# Substitutions in an antibody Fv modelled against a ubiquitin-like domain

The target is a ubiquitin-like domain-containing protein from an unclassified *Candidatus* Arthromitus, possibly just one domain of it.

Target sequence: MVYIQVCIPEKNRIYDFKISTQLNIATLKSLILEAVYNVKYDNEFIRENYLFLSFNDNKKLEDDLTIDDYAIHNGEKFLLI

Starting Fv: VH: EVKLLESGPGLVQPSQTLSLTCTVSGFSLTDYGASWVRQPPGKGLEWIAAITRSGRTFYNSALKSRLSINRDTSKSQVFLKMNSLQTEDTAIYFCTRIQGSSGFEYWGPGTMVTVSS VL: DIQMTQSPPSLSASLGDKVTITCQASQDIDGWVAWYQQKPGKAPRQLIRYSTFRMLGTPSRFSGSGSGRDFSFSISNVASEDIASYYCLQSYDGYTFGAGTKLEIK

Structure prediction before any mutation:
């Protein structure tokens, strides 16, 4: 499990998540969208319209890679845009 | 500066295939998807097709059998093909950028397509 | 497909009035509605995203509300520059525009 912060500029808020490091980025985006927007988990249309970026360097995280693949640490900050 | 610019044939005949190109600048098609929206003269807006940042395609179900949307990310271009044109396909065709839940914030100026014999 | 039923098809208002335009979705779409203004001969301009949030540069007299199936867009203190057509857009599953509302100033 890892703790992350996700900034969603569209909501003007930062959200805190505790997540499994085995999740791929696509699944993570779906969980965030469900929690923040109440979007059904399997709504691929909505998910495909969002990027998940590292906050510090603005690098895009790829949907098919995992939290573990990126060596993400507790307290790391991201953008969902 | 985000820009989108449509280009197309202007006048086409019924039963022919429409080919439209949208050239984008100021962003990468791998970061933002694109969409086509049309507007017949004096009528409302109709969404046609979209291609996401990952290359997934979505179509207006009423038109899907006649449509194909594609892209060339290296040339910053998005393409729309529409088969079996009829006079009711006469419209201004707009290219737009897809923006999360924000809809279509950026639009091209549109290109007029007239389907007439 | 999700249908968006927009009402009314036209409005006539006096300067300074408040007007309200509605859209009803054929299913629950949470807040995934945008609102557009289109002046004659121009591309549409997005005014509202996610039901209630104004785009940067949208005057505060424009507002959106609603969730689920029922959505409203209001213009307070209507001005002559507000003469335009207005459209809702759902973005929950594919995209669907409402039929539009023409606003005229009498």
């Amino acid at each position: 499990m890892v703790y992350i912060q996700v900034c969603i500029p569209e909501k003007n808020r930062i959200y805190d998540f505790k997540i499994s490091t085995q999740l791929n980025i696509a699944t993570l985006k779906s969980l965030i969208l469900e929690a923040v927007y109440n979007v059904k988990y399997d709504n691929e249309f909505i998910r495909e319209n969002y990027l998940f970026l590292s906050f510090n360097d603005n690098k895009k995280l790829e949907d098919d890679l995992t939290i573990d693949d990126y060596a993400i640490h507790n307290g790391e900050k991201f953008l969902l845009i | 500066e985000v820009k989108l610019l449509e280009s197309g044939p202007g006048l086409v005949q019924p039963s022919q295939t429409l080919s439209l190109t949208c050239t984008v600048s100021g962003f990468s098609l791998t970061d933002y998807g694109a969409s086509w929206v049309r507007q017949p003269p004096g009528k409302g807006l109709e969404w046609i097709a979209a291609i996401t940042r990952s290359g997934r395609t979505f179509y207006n179900s009423a038109l899907k059998s006649r449509l194909s949307i594609n892209r060339d990310t290296s040339k910053s271009q998005v393409f729309l093909k529409m088969n079996s044109l009829q006079t009711e396909d006469t419209a201004i065709y707009f290219c737009t950028r897809i923006q999360g839940s924000s809809g279509f914030e950026y639009w091209g100026p549109g290109t007029m397509v007239t389907v007439s014999s | 497909d999700i249908q968006m039923t927009q009402s009314p098809p036209s409005l006539s208002a006096s300067l300074g009035d408040k007007v309200t335009i509605t859209c009803q979705a054929s299913q629950d779409i949470d807040g995934w509605v945008a609102w557009y203004q289109q002046k004659p001969g121009k591309a549409p301009r997005q005014l509202i995203r996610y039901s209630t949030f104004r785009m940067l540069g949208t005057p505060s007299r424009f507002s959106g509300s609603g969730s689920g199936r029922d959505f409203s867009f209001s213009i307070s203190n209507v001005a002559s520059e507000d003469i335009a057509s207005y459209y809702c857009l759902q973005s929950y599953d594919g995209y669907t525009f409402g039929a539009g509302t023409k606003l005229e100033i009498k």

The site on the target includes helical residues Glu10, Lys29, Tyr37 and Glu44 through Asn49, strand residues Leu51 and Ile81, and loop residues Asn38 through Lys40, Asn43, Tyr50, Lys60 and Asp63. Numbering is sequential along each chain and follows no antibody scheme.

Every structure and outcome here is a computed prediction, not a laboratory measurement. Each variant is compared with the template, the best design so far.

## 1. Heavy-chain Ser54 to Asp

Ser54 lies in CDR-H2. Its contacts are unknown, because the starting Fv cannot be placed reliably on the target. With Asp, predicted binding is weaker, and the template stands. The placement remains uncertain, so no contact explains the loss, although added negative charge may suit a site with several acidic residues poorly.

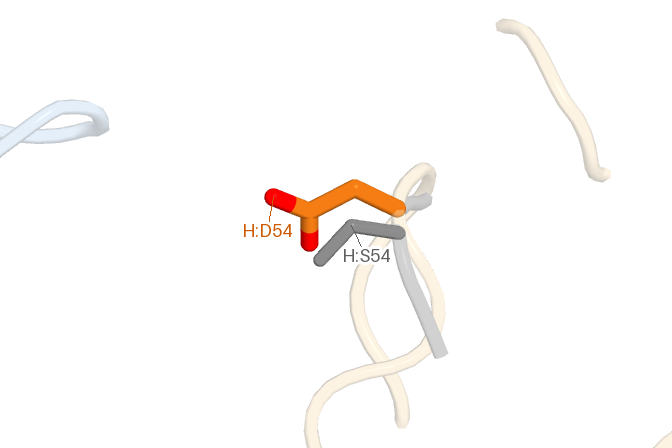
Heavy-chain Ser54 to Asp, with the old binder laid onto the new pose, old side chain gray and new orange; target residues, blue in these close-ups, are too distant to draw. Here and below, any dashes link polar atoms that lie close in one sampled model; the text counts only contacts that most of the models share.

## 2. Heavy-chain Arg56 to Lys

Arg56, also in CDR-H2, likewise has no assignable partners. Lys makes predicted binding stronger, and this variant becomes the template. A definite pose emerges, in which Lys56 lies against target Glu44 and Glu48 and forms salt bridges with both, despite the like charge of target Arg47 nearby. Both side chains are positive, so the compact ammonium group probably fits here better than the broad guanidinium.

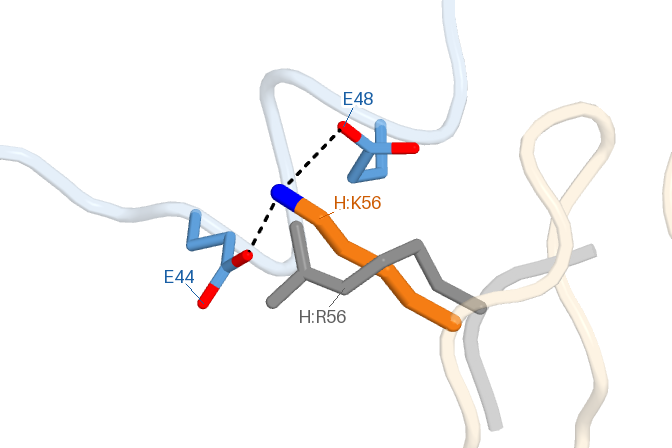
Heavy-chain Arg56 to Lys, with target Glu44 and Glu48.

## 3. Heavy-chain Arg53 to Leu

Arg53 in CDR-H2 rests against target Leu51 and hydrogen-bonds to the backbone of target Tyr50, close to the positive target Lys29. Predicted binding is much weaker with Leu, which is discarded. The Fv no longer settles into a reliable pose. Leu removes possible repulsion, but the reach and hydrogen-bonding ability of Arg apparently matter more.

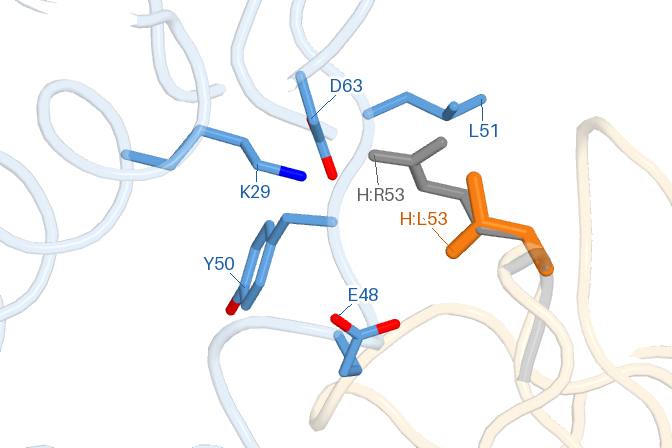
Heavy-chain Arg53 to Leu, laid onto the template's pose, with target Lys29, Glu48, Tyr50, Leu51 and Asp63.

## 4. Heavy-chain Ser54 to Arg

In the current template, Ser54 hydrogen-bonds to target Glu48. Replacing it with Arg leaves predicted binding much weaker, so Ser stays. The pose becomes uncertain, even though Arg could in principle pair with glutamate. Since Asp also fared poorly, this position seems to favor a small, neutral hydroxyl over either charge.

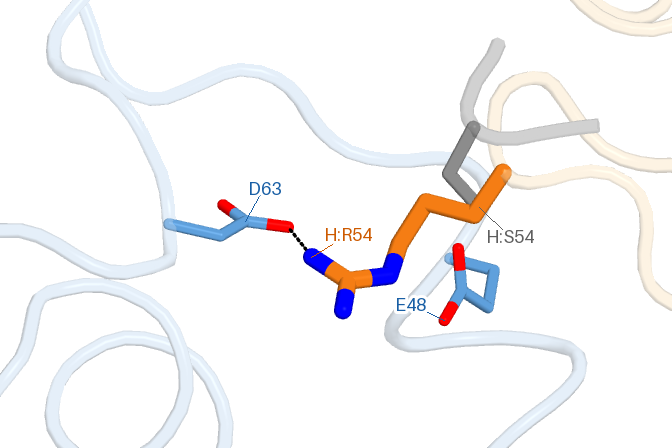
Heavy-chain Ser54 to Arg, with target Glu48 and Asp63.

## 5. Light-chain Tyr50 to Arg and Tyr92 to Leu

Light-chain Tyr50 in CDR-L2 lies against target Lys11 and Tyr37. Tyr92 in CDR-L3 touches target Ile46, and its backbone hydrogen-bonds to target Asn43. Together the substitutions give much weaker predicted binding, and neither is kept. No dependable pose remains. Lost aromatic surface is a plausible cause, as is positive charge near target Lys11, but the individual effects cannot be separated.

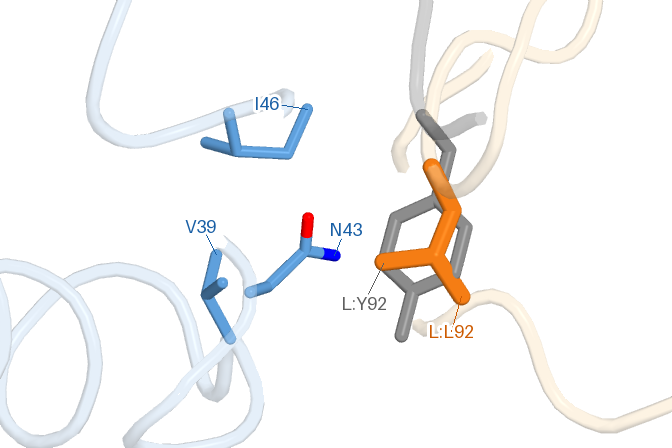
Light-chain Tyr92 to Leu, with target Val39, Asn43 and Ile46.

## 6. Heavy-chain Thr30 to Ser

Thr30 in CDR-H1 hydrogen-bonds through its backbone to target Lys60. Predicted binding is essentially unchanged with Ser, and the template retains Thr. Ser makes the same backbone bond, which suggests that the methyl group of Thr contributes little here.

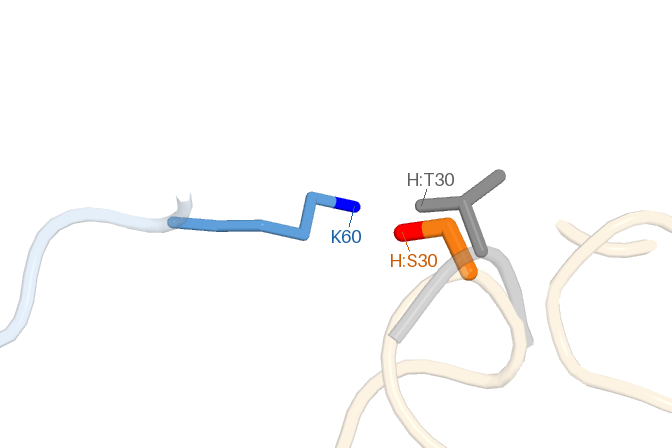
Heavy-chain Thr30 to Ser, with target Lys60.

## 7. Heavy-chain Gly100 to Thr and light-chain Tyr50 to Asp

Gly100 in CDR-H3 shares a backbone-to-backbone hydrogen bond with target Asn49, while light-chain Tyr50 contacts target Lys11 and Tyr37. For this pair, predicted binding is much weaker, and the template is unchanged. The complex loses its defined arrangement. Branched Thr may crowd a close backbone approach, and Asp cannot replace an aromatic face. Either or both could be responsible.

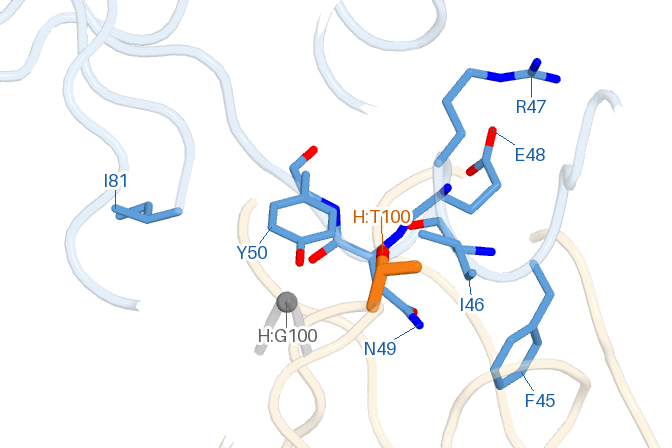
Heavy-chain Gly100 to Thr, laid onto the template's pose, with target Phe45 through Tyr50 and Ile81.

## 8. Heavy-chain Gly103 to Ala

Gly103 in CDR-H3 has no consistent contact with the target. The Ala variant shows stronger predicted binding and becomes the template. Ala makes no lasting contact either, so contacts do not explain the gain. It may restrict the loop to a useful shape, since Ala allows fewer backbone conformations than Gly.

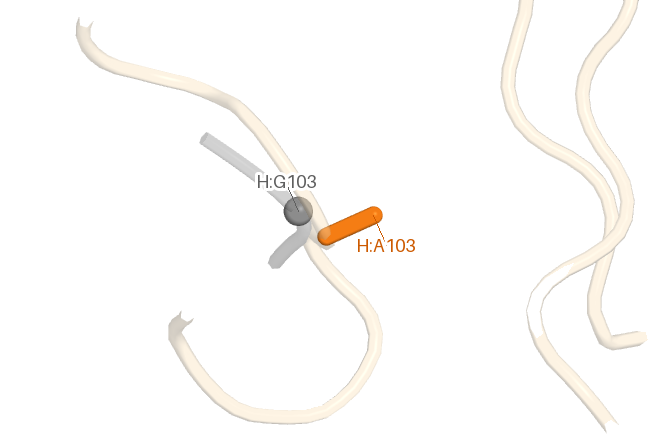
Heavy-chain Gly103 to Ala, with no target residue near enough to draw.

## 9. Light-chain Asp30 to Val and Tyr95 to Val

Asp30 in CDR-L1 only grazes target Tyr37 and Asn38, and Tyr95 in CDR-L3 lies against target Phe45. Predicted binding is stronger, and both valines enter the template. Val30 now sits against target Asn38, Val95 maintains the Phe45 contact, and light-chain Tyr92 gains contact with target Val39. Compact nonpolar side chains may let these loops settle closer, although neither substitution can be credited alone.

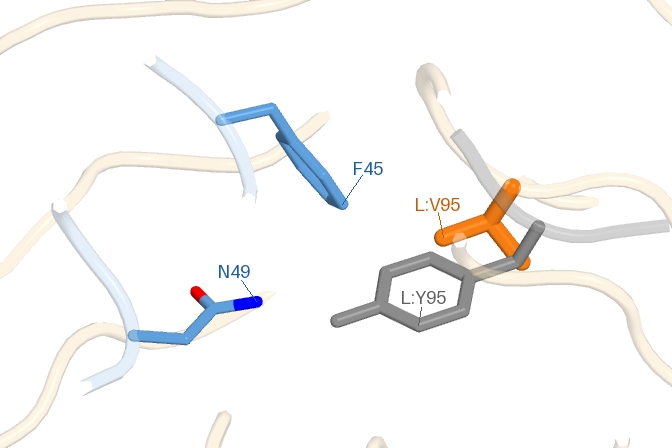
Light-chain Tyr95 to Val, with target Phe45 and Asn49.

## 10. Light-chain Met55 to Glu

Met55 in CDR-L2 does not regularly touch the target. Glu yields weaker predicted binding and is dropped. It also stays clear of the target, leaving the cause unresolved. The charge could disturb local packing or repel acidic target residues from a distance.

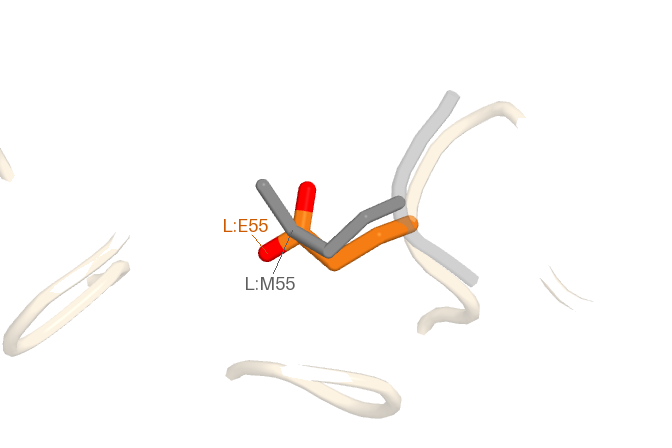
Light-chain Met55 to Glu, with no target residue in drawing range.

## 11. Heavy-chain Ala34 to Val

Ala34 in CDR-H1 has no persistent partner on the target. Val leaves predicted binding about the same and is not carried forward. It adds no contact, and the Fv appears to accommodate the extra bulk.

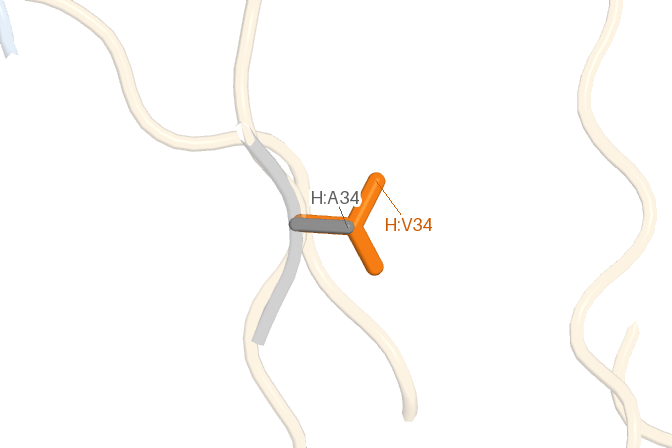
Heavy-chain Ala34 to Val, with no target residue close enough to show.

## 12. Light-chain Thr52 to Ser

Light-chain Thr52 in CDR-L2 also lies outside the contact surface. Predicted binding is similar with Ser, so Thr remains. Ser gains no partner, and elsewhere heavy-chain Arg53 loses its hydrogen bond to the target Tyr50 backbone. That bond alone therefore seems unlikely to explain the value of Arg53.

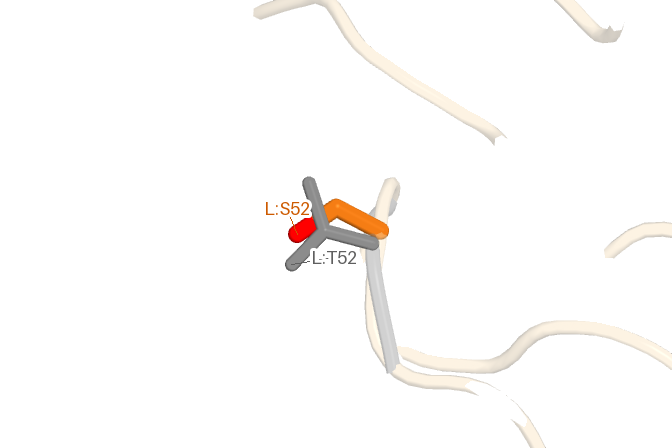
Light-chain Thr52 to Ser, with no target residue nearby to draw.

## 13. Light-chain Val30 to Leu

Val30 rests against target Asn38. Lengthening it to Leu makes no appreciable difference to predicted binding, and the template keeps Val. Leu reaches target Val39 as well as Asn38. The position evidently tolerates either size, and extra contact need not bring a benefit.

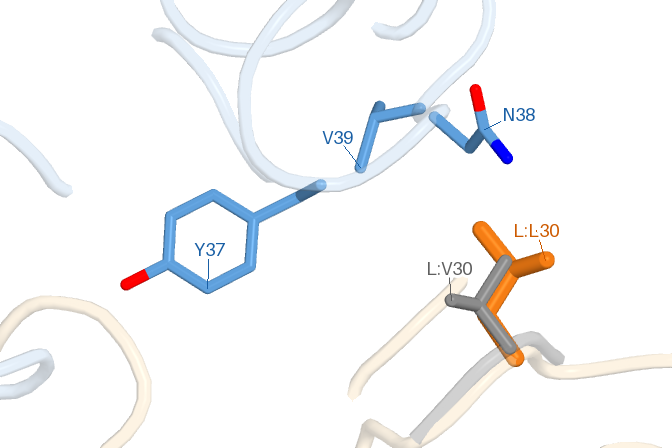
Light-chain Val30 to Leu, with target Tyr37, Asn38 and Val39.

## 14. Heavy-chain Tyr32 to Ile and Ser101 to Thr

Tyr32 in CDR-H1 touches target Leu51. Ser101 in CDR-H3 hydrogen-bonds to target Glu10 through its hydroxyl, and to target Glu10 and Tyr50 through its backbone. The combination gives stronger predicted binding and becomes the template.

Ile32 has no regular target contact, whereas Thr101 preserves the hydrogen bonds and also nestles against target Glu10 and Tyr37. Elsewhere in the heavy chain, Ile98 gains contact with target Phe45, Thr30 bonds to target Lys60 through its side chain instead of its backbone, and Arg53 loses its bond to the target Tyr50 backbone. The added methyl of Thr101 plausibly improves the fit, but its effect is not isolated from that of Ile32.

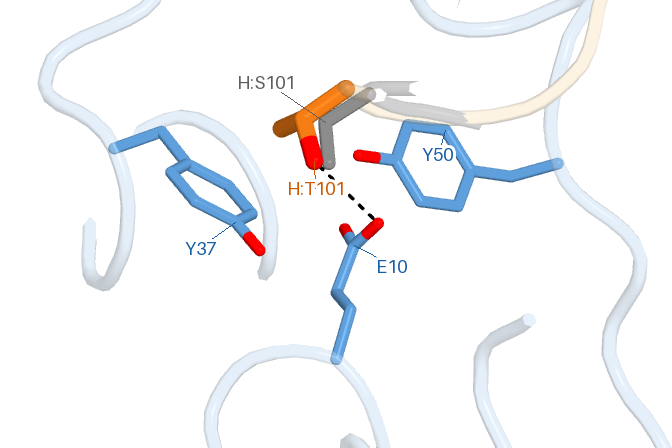
Heavy-chain Ser101 to Thr, with target Glu10, Tyr37 and Tyr50.

## 15. Heavy-chain Gly100 to Pro

Gly100 still makes its backbone hydrogen bond with target Asn49. With Pro, predicted binding is weaker, so Gly is retained. Pro presses against target Asn49 and Tyr50, but the bond disappears. Heavy-chain Asp31, Thr52 and Ile98 also lose interactions with target Leu51, Glu48 and Asn49, respectively, while heavy-chain Thr30 regains its backbone bond to target Lys60. Pro is rigid and lacks an amide hydrogen. Taken with the paired Thr variant, this suggests that the close approach depends on a small, flexible residue.

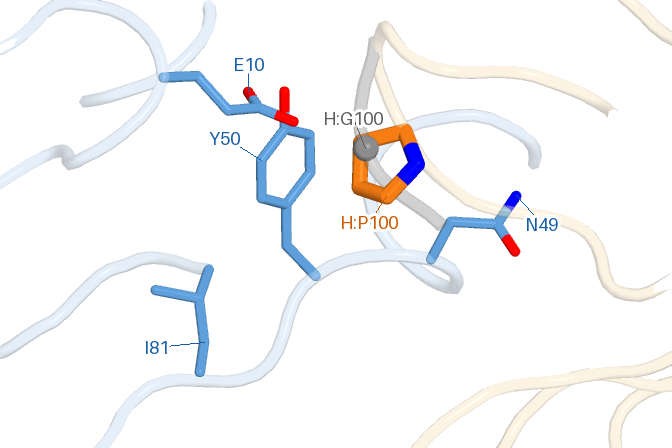
Heavy-chain Gly100 to Pro, with target Glu10, Asn49, Tyr50 and Ile81.

## The resulting design

Variant 14 is the best overall, with a confidently modelled interface and much stronger predicted binding than the starting Fv. It carries heavy-chain Ile32, Lys56, Thr101 and Ala103, and light-chain Val30 and Val95.

Its sequence: VH: EVKLLESGPGLVQPSQTLSLTCTVSGFSLTDIGASWVRQPPGKGLEWIAAITRSGKTFYNSALKSRLSINRDTSKSQVFLKMNSLQTEDTAIYFCTRIQGTSAFEYWGPGTMVTVSS VL: DIQMTQSPPSLSASLGDKVTITCQASQDIVGWVAWYQQKPGKAPRQLIRYSTFRMLGTPSRFSGSGSGRDFSFSISNVASEDIASYYCLQSYDGVTFGAGTKLEIK

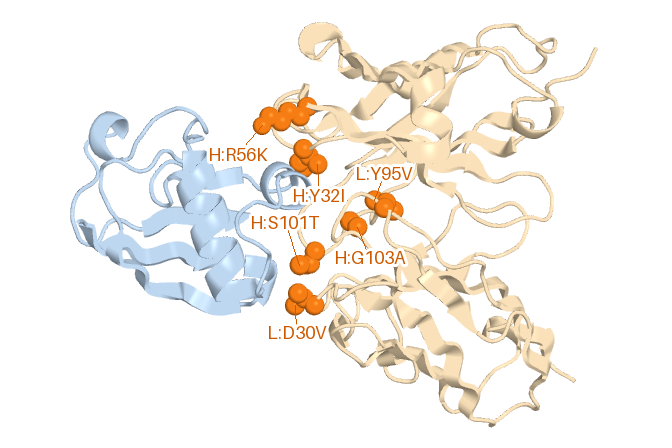
The final complex, with the target pale blue, the binder pale orange and side chains that differ from the start as orange spheres.

## What the predictions favor

Around target Glu44 and Glu48, the predictions favor Lys at heavy-chain 56 and small hydroxyl residues, heavy-chain Thr52 and Ser54, bonding to Glu48. Heavy-chain Arg53 supplies a long, positive side chain that touches target Leu51 and pairs with target Asp63, while heavy-chain Thr30 and Asp31 engage target Lys60. In CDR-H3, the preferred arrangement has Gly100 against the target Asn49 backbone, a hydroxyl at 101 for target Glu10, and Ala at 103.

Target Tyr37, Val39, Phe45 and Ile46 are met by aromatic and aliphatic residues: light-chain Trp32, Tyr50, Tyr92 and Val95, and heavy-chain Phe58 and Ile98. Several of these were never varied, so their roles rest on the modelled contacts alone. Light-chain 30 accepts Val or Leu.

The predictions argue against either charge at heavy-chain 54, Leu at heavy-chain 53, Pro at heavy-chain 100 and Glu at light-chain 55. Replacing light-chain Tyr50 or Tyr92 also looks risky, although that evidence comes only from paired substitutions.